# Side-chain swaps in a minibinder against a bacterial glyoxalase

Target, a bacterial glyoxalase: MDWKLELVPVPVTDVDRAIAFYVEKVGFHLDHDHTVNDETRFVQLTPPGSACSIAMGKGIVDSTPGSMRGLQLVVSDIDEARTHLVDRGVPASDVEDFPWGRFVFFEDPDGNTWSVQQIPSLS

Starting minibinder: QEFRIEPRPAELPGSDVKLYVFAVSAETAKGEITVEVLFNPDTGRVSFLVFEAGDKRPSRFVSARLPLDEAIERAKEYLRRQ

In silico complex, binder last:
């Protein structure tokens, strides 16, 4: 049985600000931004190349804004990823070298935390 | 059983992706229930938001990898069972 993570809720205070951050600064695709009524707005964003998406919006995600910790992306080139983030005004960490990989860390405007990993070559 | 299928405005600011959104509704023993069916052709995924009678927040939100026409038929089937 193969299990796949499909959709992860990410709690934010200001959905428009979050969309701008994830789309313009990080580079996620905006899949949906749908307002049903004055209590429900559904937003879905997908990292390029990922089968897993994040969801946010009024009536959809009601956990404490900024409370999501330890979301992780994987990239082929961590130095390029860091340059991309810094060039767009994201205060990304320096590249951190661990025995299990090279990482860069950043936060969204609400304080939800992300890591970006380049898996080390075993060759 | 009679279904109402109403297209909804579906725009992404700054994008030329054409989205398809339909509200599928039926009168049930519990009152009118609505399933919002949201399809992005670039992802090939459909999202469903289920609104129980009188509710402004969905009781369910889920996604599936279905064509739009199939997703609408499954929304009708859900409503038939209510």
């Amino acid at each position: 049985m193969d299990w796949k993570l499909e959709l992860v809720p990410v709690p934010v205070t200001d959905v428009d600000r979050a969309i701008a951050f994830y789309v313009e600064k990080v580079g996620f695709h905006l899949d949906h931004d749908h307002t049903v009524n004055d209590e429900t707005r559904f937003v879905q964003l997908t990292p390029p190349g990922s089968a897993c998406s994040i969801a946010m919006g009024k009536g959809i995600v009601d956990s404490t804004p900024g409370s999501m910790r330890g979301l992780q992306l994987v990239v082929s080139d961590i130095d390029e990823a860091r340059t991309h983030l810094v060039d767009r005004g994201v205060p990304a960490s320096d590249v951190e070298d661990f025995p299990w990989g090279r990482f860069v860390f950043f936060e969204d405007p609400d304080g939800n935390t992300w890591s970006v990993q380049q898996i080390p070559s075993l060759s | 059983q009679e279904f109402r299928i109403e297209p909804r405005p579906a725009e992404l600011p700054g994008s030329d992706v054409k989205l398809y959104v339909f509200a599928v509704s039926a009168e049930t023993a519990k009152g009118e229930i609505t399933v919002e069916v949201l399809f992005n052709p670039d992802t090939g995924r459909v999202s469903f938001l289920v609104f129980e009678a009188g509710d402004k927040r969905p009781s369910r939100f889920v996604s599936a990898r279905l064509p739009l026409d199939e997703a609408i038929e499954r929304a009708k089937e859900y409503l038939r069972r209510q």

All structures and binding outcomes here are computed predictions, with no affinity measurements behind them.

## L38I + R45Y + S63K

Binder L38 packs against target H32, H34 and F42. Binder R45 forms a salt bridge with target E6 and hydrogen-bonds to S53 and the A51 backbone, while binder S63 only grazes E6.

The mutant ranks higher and becomes the parent. K63 takes over those polar contacts from a neighbouring strand and also packs against target L7 and Q44. Y45 rests on target D31, and I38 keeps both histidines. Lysine's reach and charge plausibly suit the E6 site, though the three swaps share the credit.

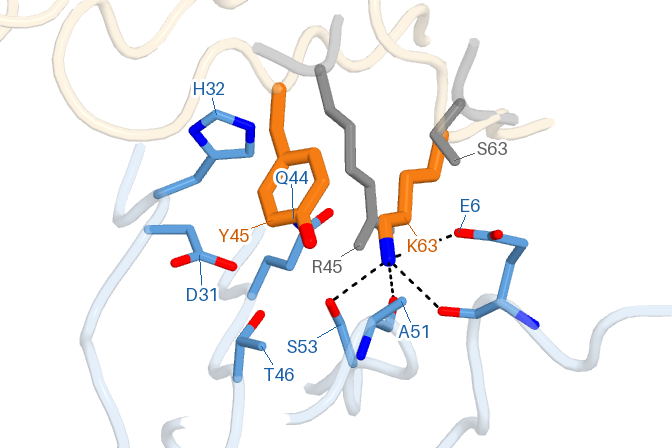
R45Y and S63K near target E6, D31, A51 and S53, with old side chains gray, new ones orange and target residues blue. Throughout, dashed lines are the polar contacts of just the one model drawn; the text goes by what most predictions agree on, which may be fewer bonds.

## I38L + K56S

Binder I38 lies against target H32 and H34. Binder loop residue K56 makes backbone hydrogen bonds to target N37 and T40, packs against N37 and E39, and pairs with D38.

Predicted binding is weaker, and the parent stays. The mutant cannot be placed reliably on the target, so contacts cannot show which swap is responsible.

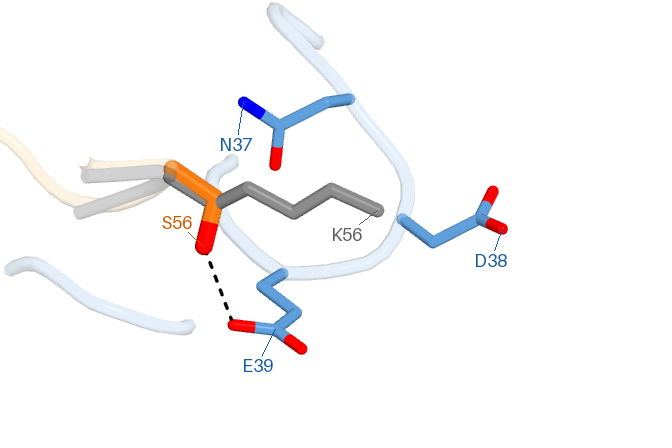
K56S with target N37, D38 and E39.

## E36A + F61M

Binder E36 hydrogen-bonds to target H34 and packs against it and V36. Binder F61 covers target L7, F42 and I60.

The pair is expected to hurt and is dropped. M61 keeps all three hydrophobic partners and adds target A55, whereas A36 makes no lasting contact. Losing the glutamate's hold on H34 is the likelier cost.

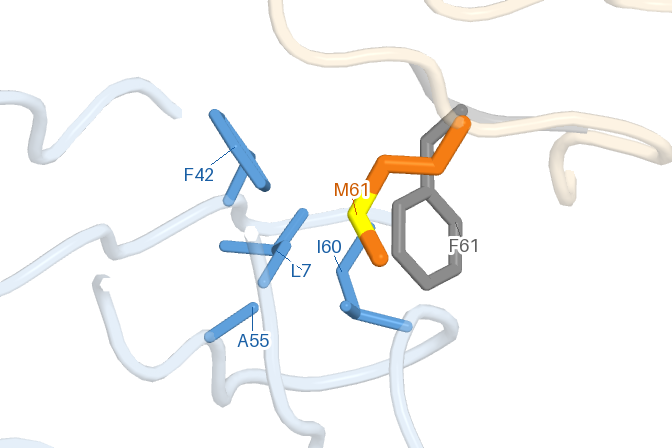
F61M among target L7, F42, A55 and I60.

## L12F + K56R + P58L

These swaps alter binder loops. L12 lies along target L30 to D33, K56 holds the target's N37 to T40 stretch, and P58 packs against target T40 and I60.

The mutant ranks far lower, with no dependable binding pose. A bulkier residue at 12 or the loss of proline's rigidity could disturb the fit, but neither is tested alone.

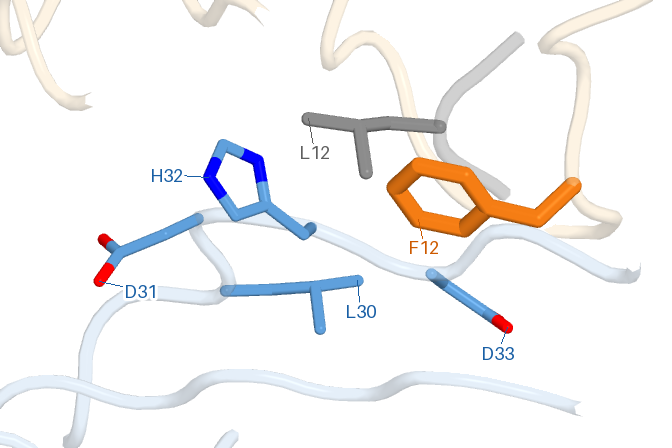
L12F beside target L30 to D33, with the mutant superimposed on the parent's pose.

## R8N + E36P + K63R

Binder R8 only brushes target H34, E36 hydrogen-bonds to that histidine, and K63 bridges target E6, A51 and S53.

Predicted binding is much weaker, and the placement of the binder is uncertain. Proline removes both a carboxylate and a backbone NH from a strand, making it a plausible culprit. Arginine's broader tip may also fit poorly at 63.

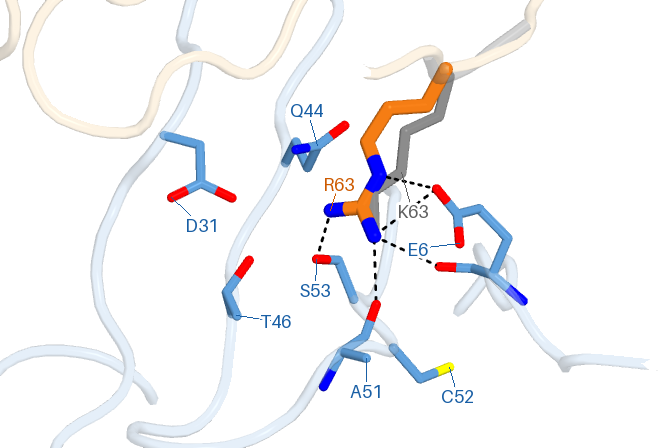
K63R near target E6, Q44, A51 and S53.

## R8L + F51M

Binder R8 has marginal contact with target H34, and binder F51 packs against target V36 and T40.

The modelled interface deteriorates, so the parent is retained. L8 remains marginal, while M51 touches V36 but loses T40. The salt bridge from binder R57 to target E39 also disappears. A broad aromatic ring may span this patch better than a flexible methionine.

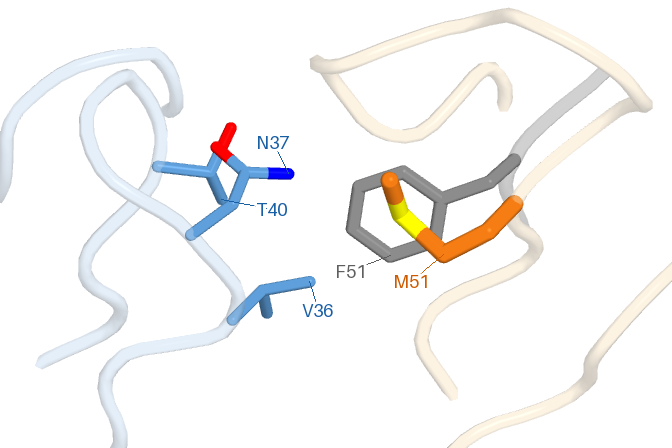
F51M beside target V36, N37 and T40.

## V17E

Binder V17 sits in a loop and has no consistent contact with the target.

This single swap is expected to enhance affinity greatly, and it is carried forward. E17 hydrogen-bonds to and packs against target H29. Binder L19 also gains packing on target H32, and Y45 gains a backbone hydrogen bond to it. The longer, polar side chain probably secures this edge of the interface by reaching a histidine that valine cannot engage.

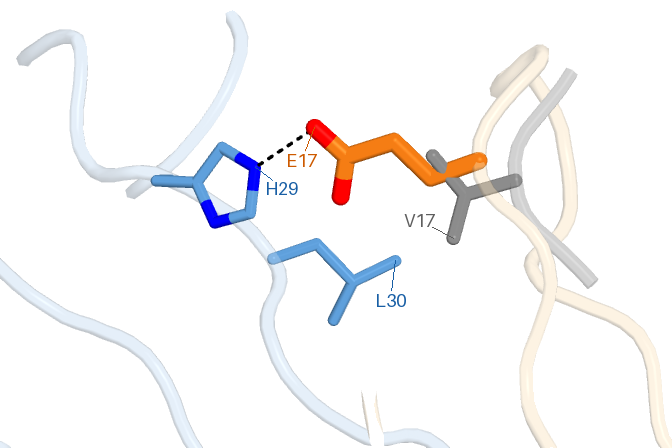
V17E next to target H29 and L30.

## D42S + S47A

Binder D42 makes no stable target contact. Binder S47, on a strand, hydrogen-bonds to target H32 and Q44 and packs against F42.

The mutant ranks higher and is the new parent. S42 still has no partner, A47 keeps only the F42 packing, and binder Y45 loses its backbone bond to target H32. The contacts do not explain the gain. Alanine may be cheaper to bury beside a phenyl ring, or removing a negative charge may suit this acidic target.

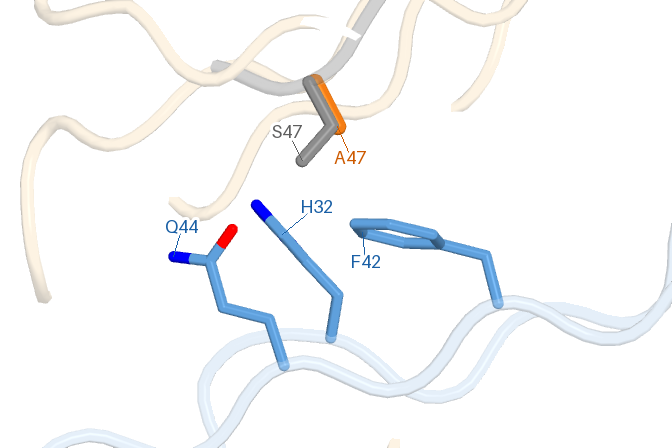
S47A with target H32, F42 and Q44.

## E11P + K56S

Binder E11 lightly touches target D33, while K56 engages target N37 to T40 through both backbone and side chain.

A large drop in predicted binding follows. P11 still only grazes D33, S56 has no persistent contact, and binder L12 loses target D31. Proline may reshape the loop carrying L12 and shift the binder, so the serine cannot be blamed alone.

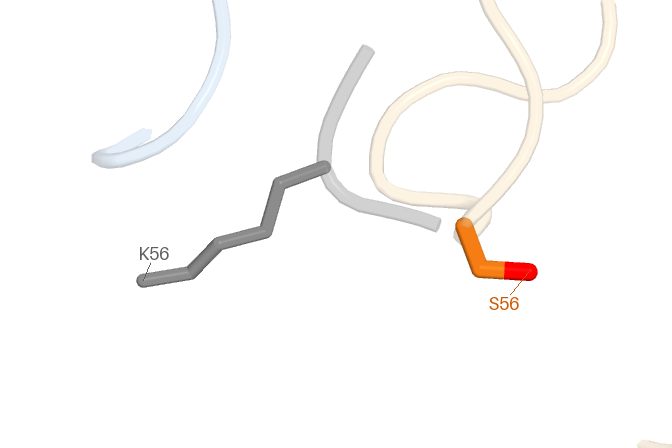
K56S, with the parent binder overlaid on the mutant's pose and no target residue near enough to draw.

## N40Y + K63E

Binder N40 hydrogen-bonds to the backbone of target D31, and K63 forms its salt bridge with target E6.

These swaps are expected to reduce affinity sharply, and no credible pose emerges. Glutamate at 63 would face a like charge at E6, and tyrosine may be too large to reproduce the asparagine's bond. Either could account for the loss.

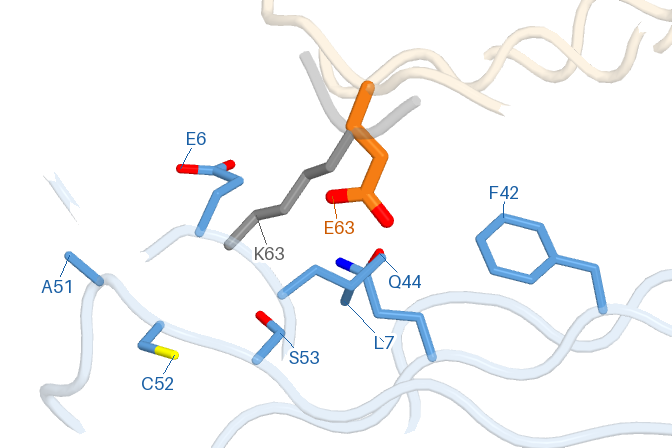
K63E near target E6, L7, Q44 and S53.

## A10E + S15T

Neither binder loop residue, A10 or S15, contacts the target consistently.

The mutant ranks lower and is set aside. E10 hydrogen-bonds to and packs against target H34, but binder E36 loses its packing there, and T15 adds no contact. The two glutamates may compete for one histidine, offsetting the new bond.

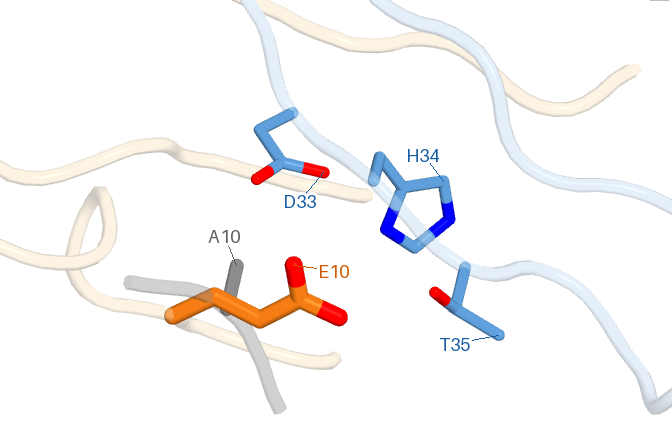
A10E beside target D33, H34 and T35.

## F39Q + L49K + K56I

Binder F39 scarcely reaches target H32, L49 packs against target F42, and K56 holds the loop around target D38.

Predicted binding falls steeply, leaving no trustworthy pose. Lysine at 49 would put a charge against a hydrophobic ring, and replacing F39 may weaken the binder's own fold. The three effects cannot be separated.

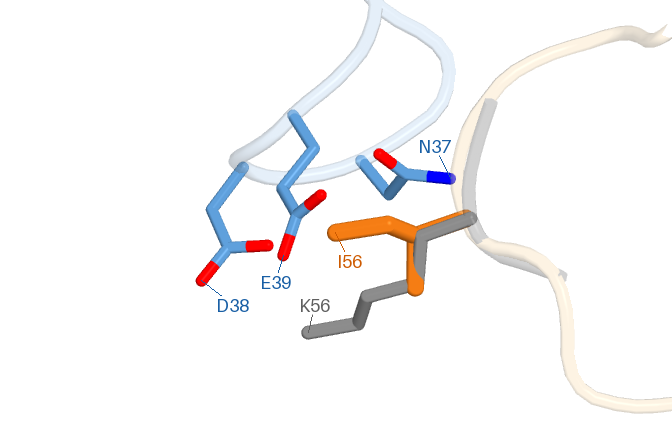
K56I near target N37, D38 and E39, with the mutant overlaid on the parent's pose.

## F61V

The ring of binder F61 spans target L7, F42 and I60.

The ranking is essentially unchanged, and the parent keeps F61. V61 retains only F42, which suggests that the L7 and I60 contacts add little from this position. It also supports E36A as the costlier half of E36A + F61M.

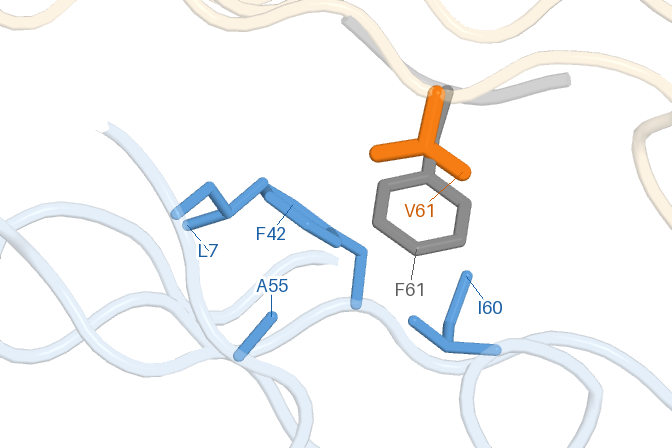
F61V with target L7, F42, A55 and I60.

## I38L + K63S

Both swaps restore starting residues. Binder I38 packs against target H32 and H34, and K63 contacts target E6, L7, Q44, A51 and S53.

The modelled interface deteriorates markedly. L38 keeps both histidines, but S63 offers only a hydrogen bond to target Q44. Serine is short and uncharged, and R45 is no longer present to serve the E6 site, so the lost lysine is probably the main cause.

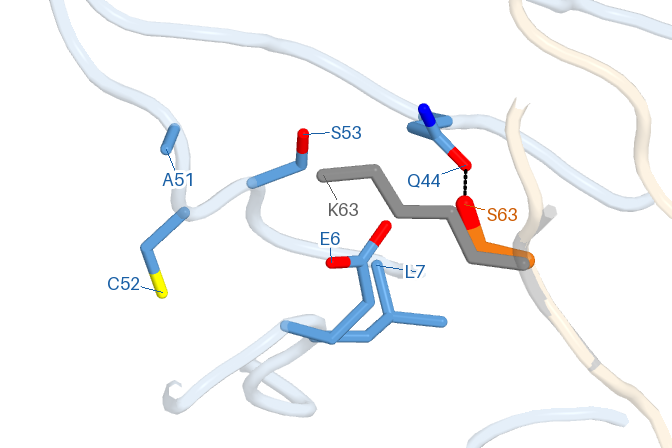
K63S near target E6, Q44, A51 and S53.

## F51H + R57H

Binder F51 covers target V36 and T40. Binder R57 forms a salt bridge with target E39 and packs against G59.

This mutant ranks far below the parent. H51 loses T40, as methionine does. H57 still touches E39 and G59, but a hydrogen bond to the E39 backbone replaces the salt bridge. Reduced hydrophobic cover and the missing charge pair may both contribute.

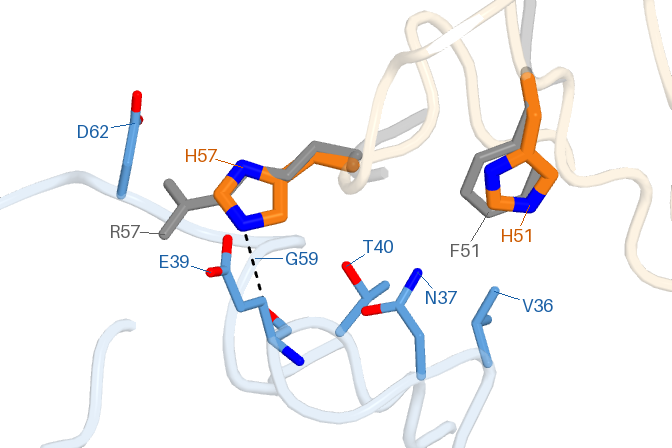
F51H and R57H near target V36, E39, T40 and G59.

## E17M + V21Y

Binder E17 hydrogen-bonds to target H29, and binder V21 packs against target H34.

The pair is expected to hurt badly. M17 does not hold H29, Y21 only skims target V36, and binder E36 loses both its bond and its packing with H34. Methionine lacks the carboxylate, and tyrosine probably crowds a site that fits valine.

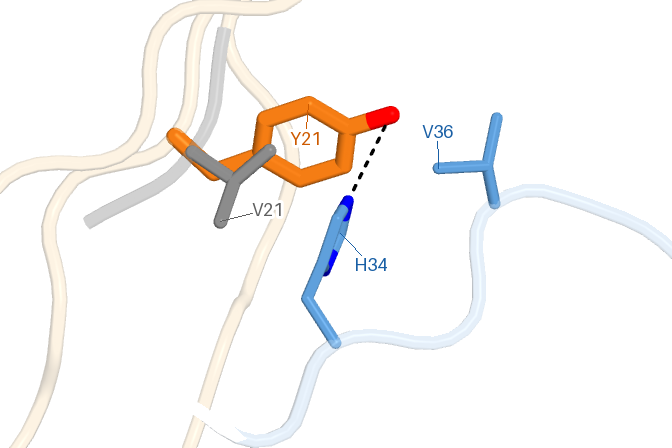
V21Y beside target H34 and V36.

## K56S + Y78V

Binder K56 pairs with target D38, packs against N37 and E39, and makes backbone hydrogen bonds to N37 and T40. Binder Y78, in the helix, has no regular target contact.

Predicted binding is stronger, and both swaps are kept. S56 preserves the backbone bonds and E39 packing but gives up the salt bridge. V78 makes no contact, and binder R65 loses target E6 and A51. The contacts leave the gain unexplained. Lysine is evidently dispensable here, so the earlier K56S losses may depend on the accompanying swaps.

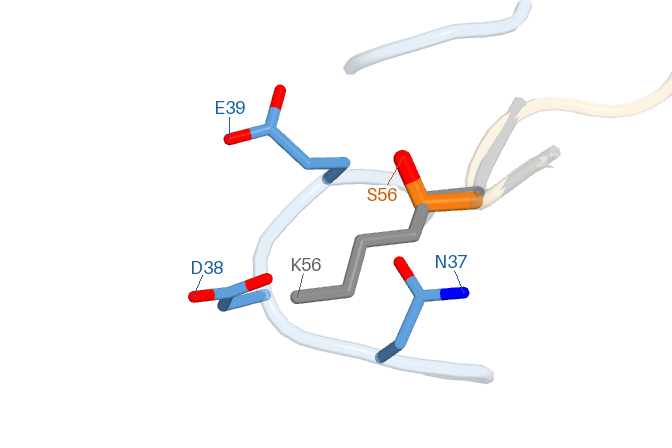
K56S alongside target N37, D38 and E39.

## The final design

The best design carries V17E + L38I + D42S + R45Y + S47A + K56S + S63K + Y78V. It ranks far above the start, with a confidently predicted interface.

Final sequence: QEFRIEPRPAELPGSDEKLYVFAVSAETAKGEITVEVIFNPSTGYVAFLVFEAGDSRPSRFVKARLPLDEAIERAKEVLRRQ

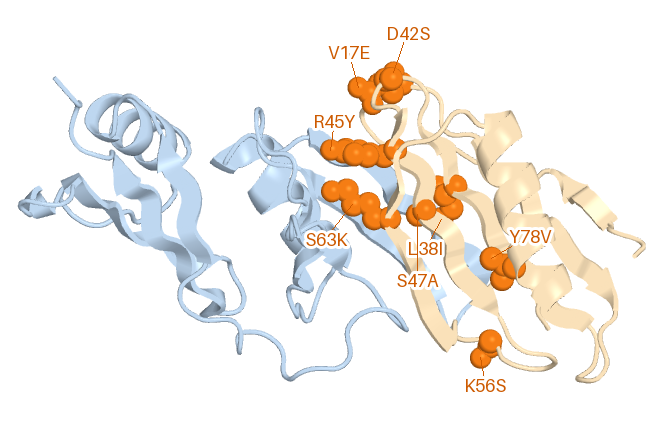
The final complex, with the target pale blue, the binder pale orange and side chains that differ from the start as orange spheres.

## What this target wants from a binder

The predictions favor a hydrophobic centre surrounded by well-placed polar anchors. Binder I38, A47, L49 and F61 cover target F42, with position 61 tolerating valine. V21 packs against target H34, L12 follows target L30 to D33, and the ring of F51 spans target V36 and T40.

Among the anchors, the clearest evidence is for glutamate at binder position 17, facing target H29. Combined swaps also point to glutamate at 36 for target H34, lysine at 63 for target E6, A51 and S53, and arginine at 57 for target E39. Binder position 56 appears to work through its backbone and can be as small as serine.

The predictions disfavor short or acidic residues at binder position 63, proline at 11 or 36, bulky rings at 12, 21 or 40, a charge at 49 and a second glutamate beside target H34. Each of these warnings comes from a mutant with several swaps and remains an inference.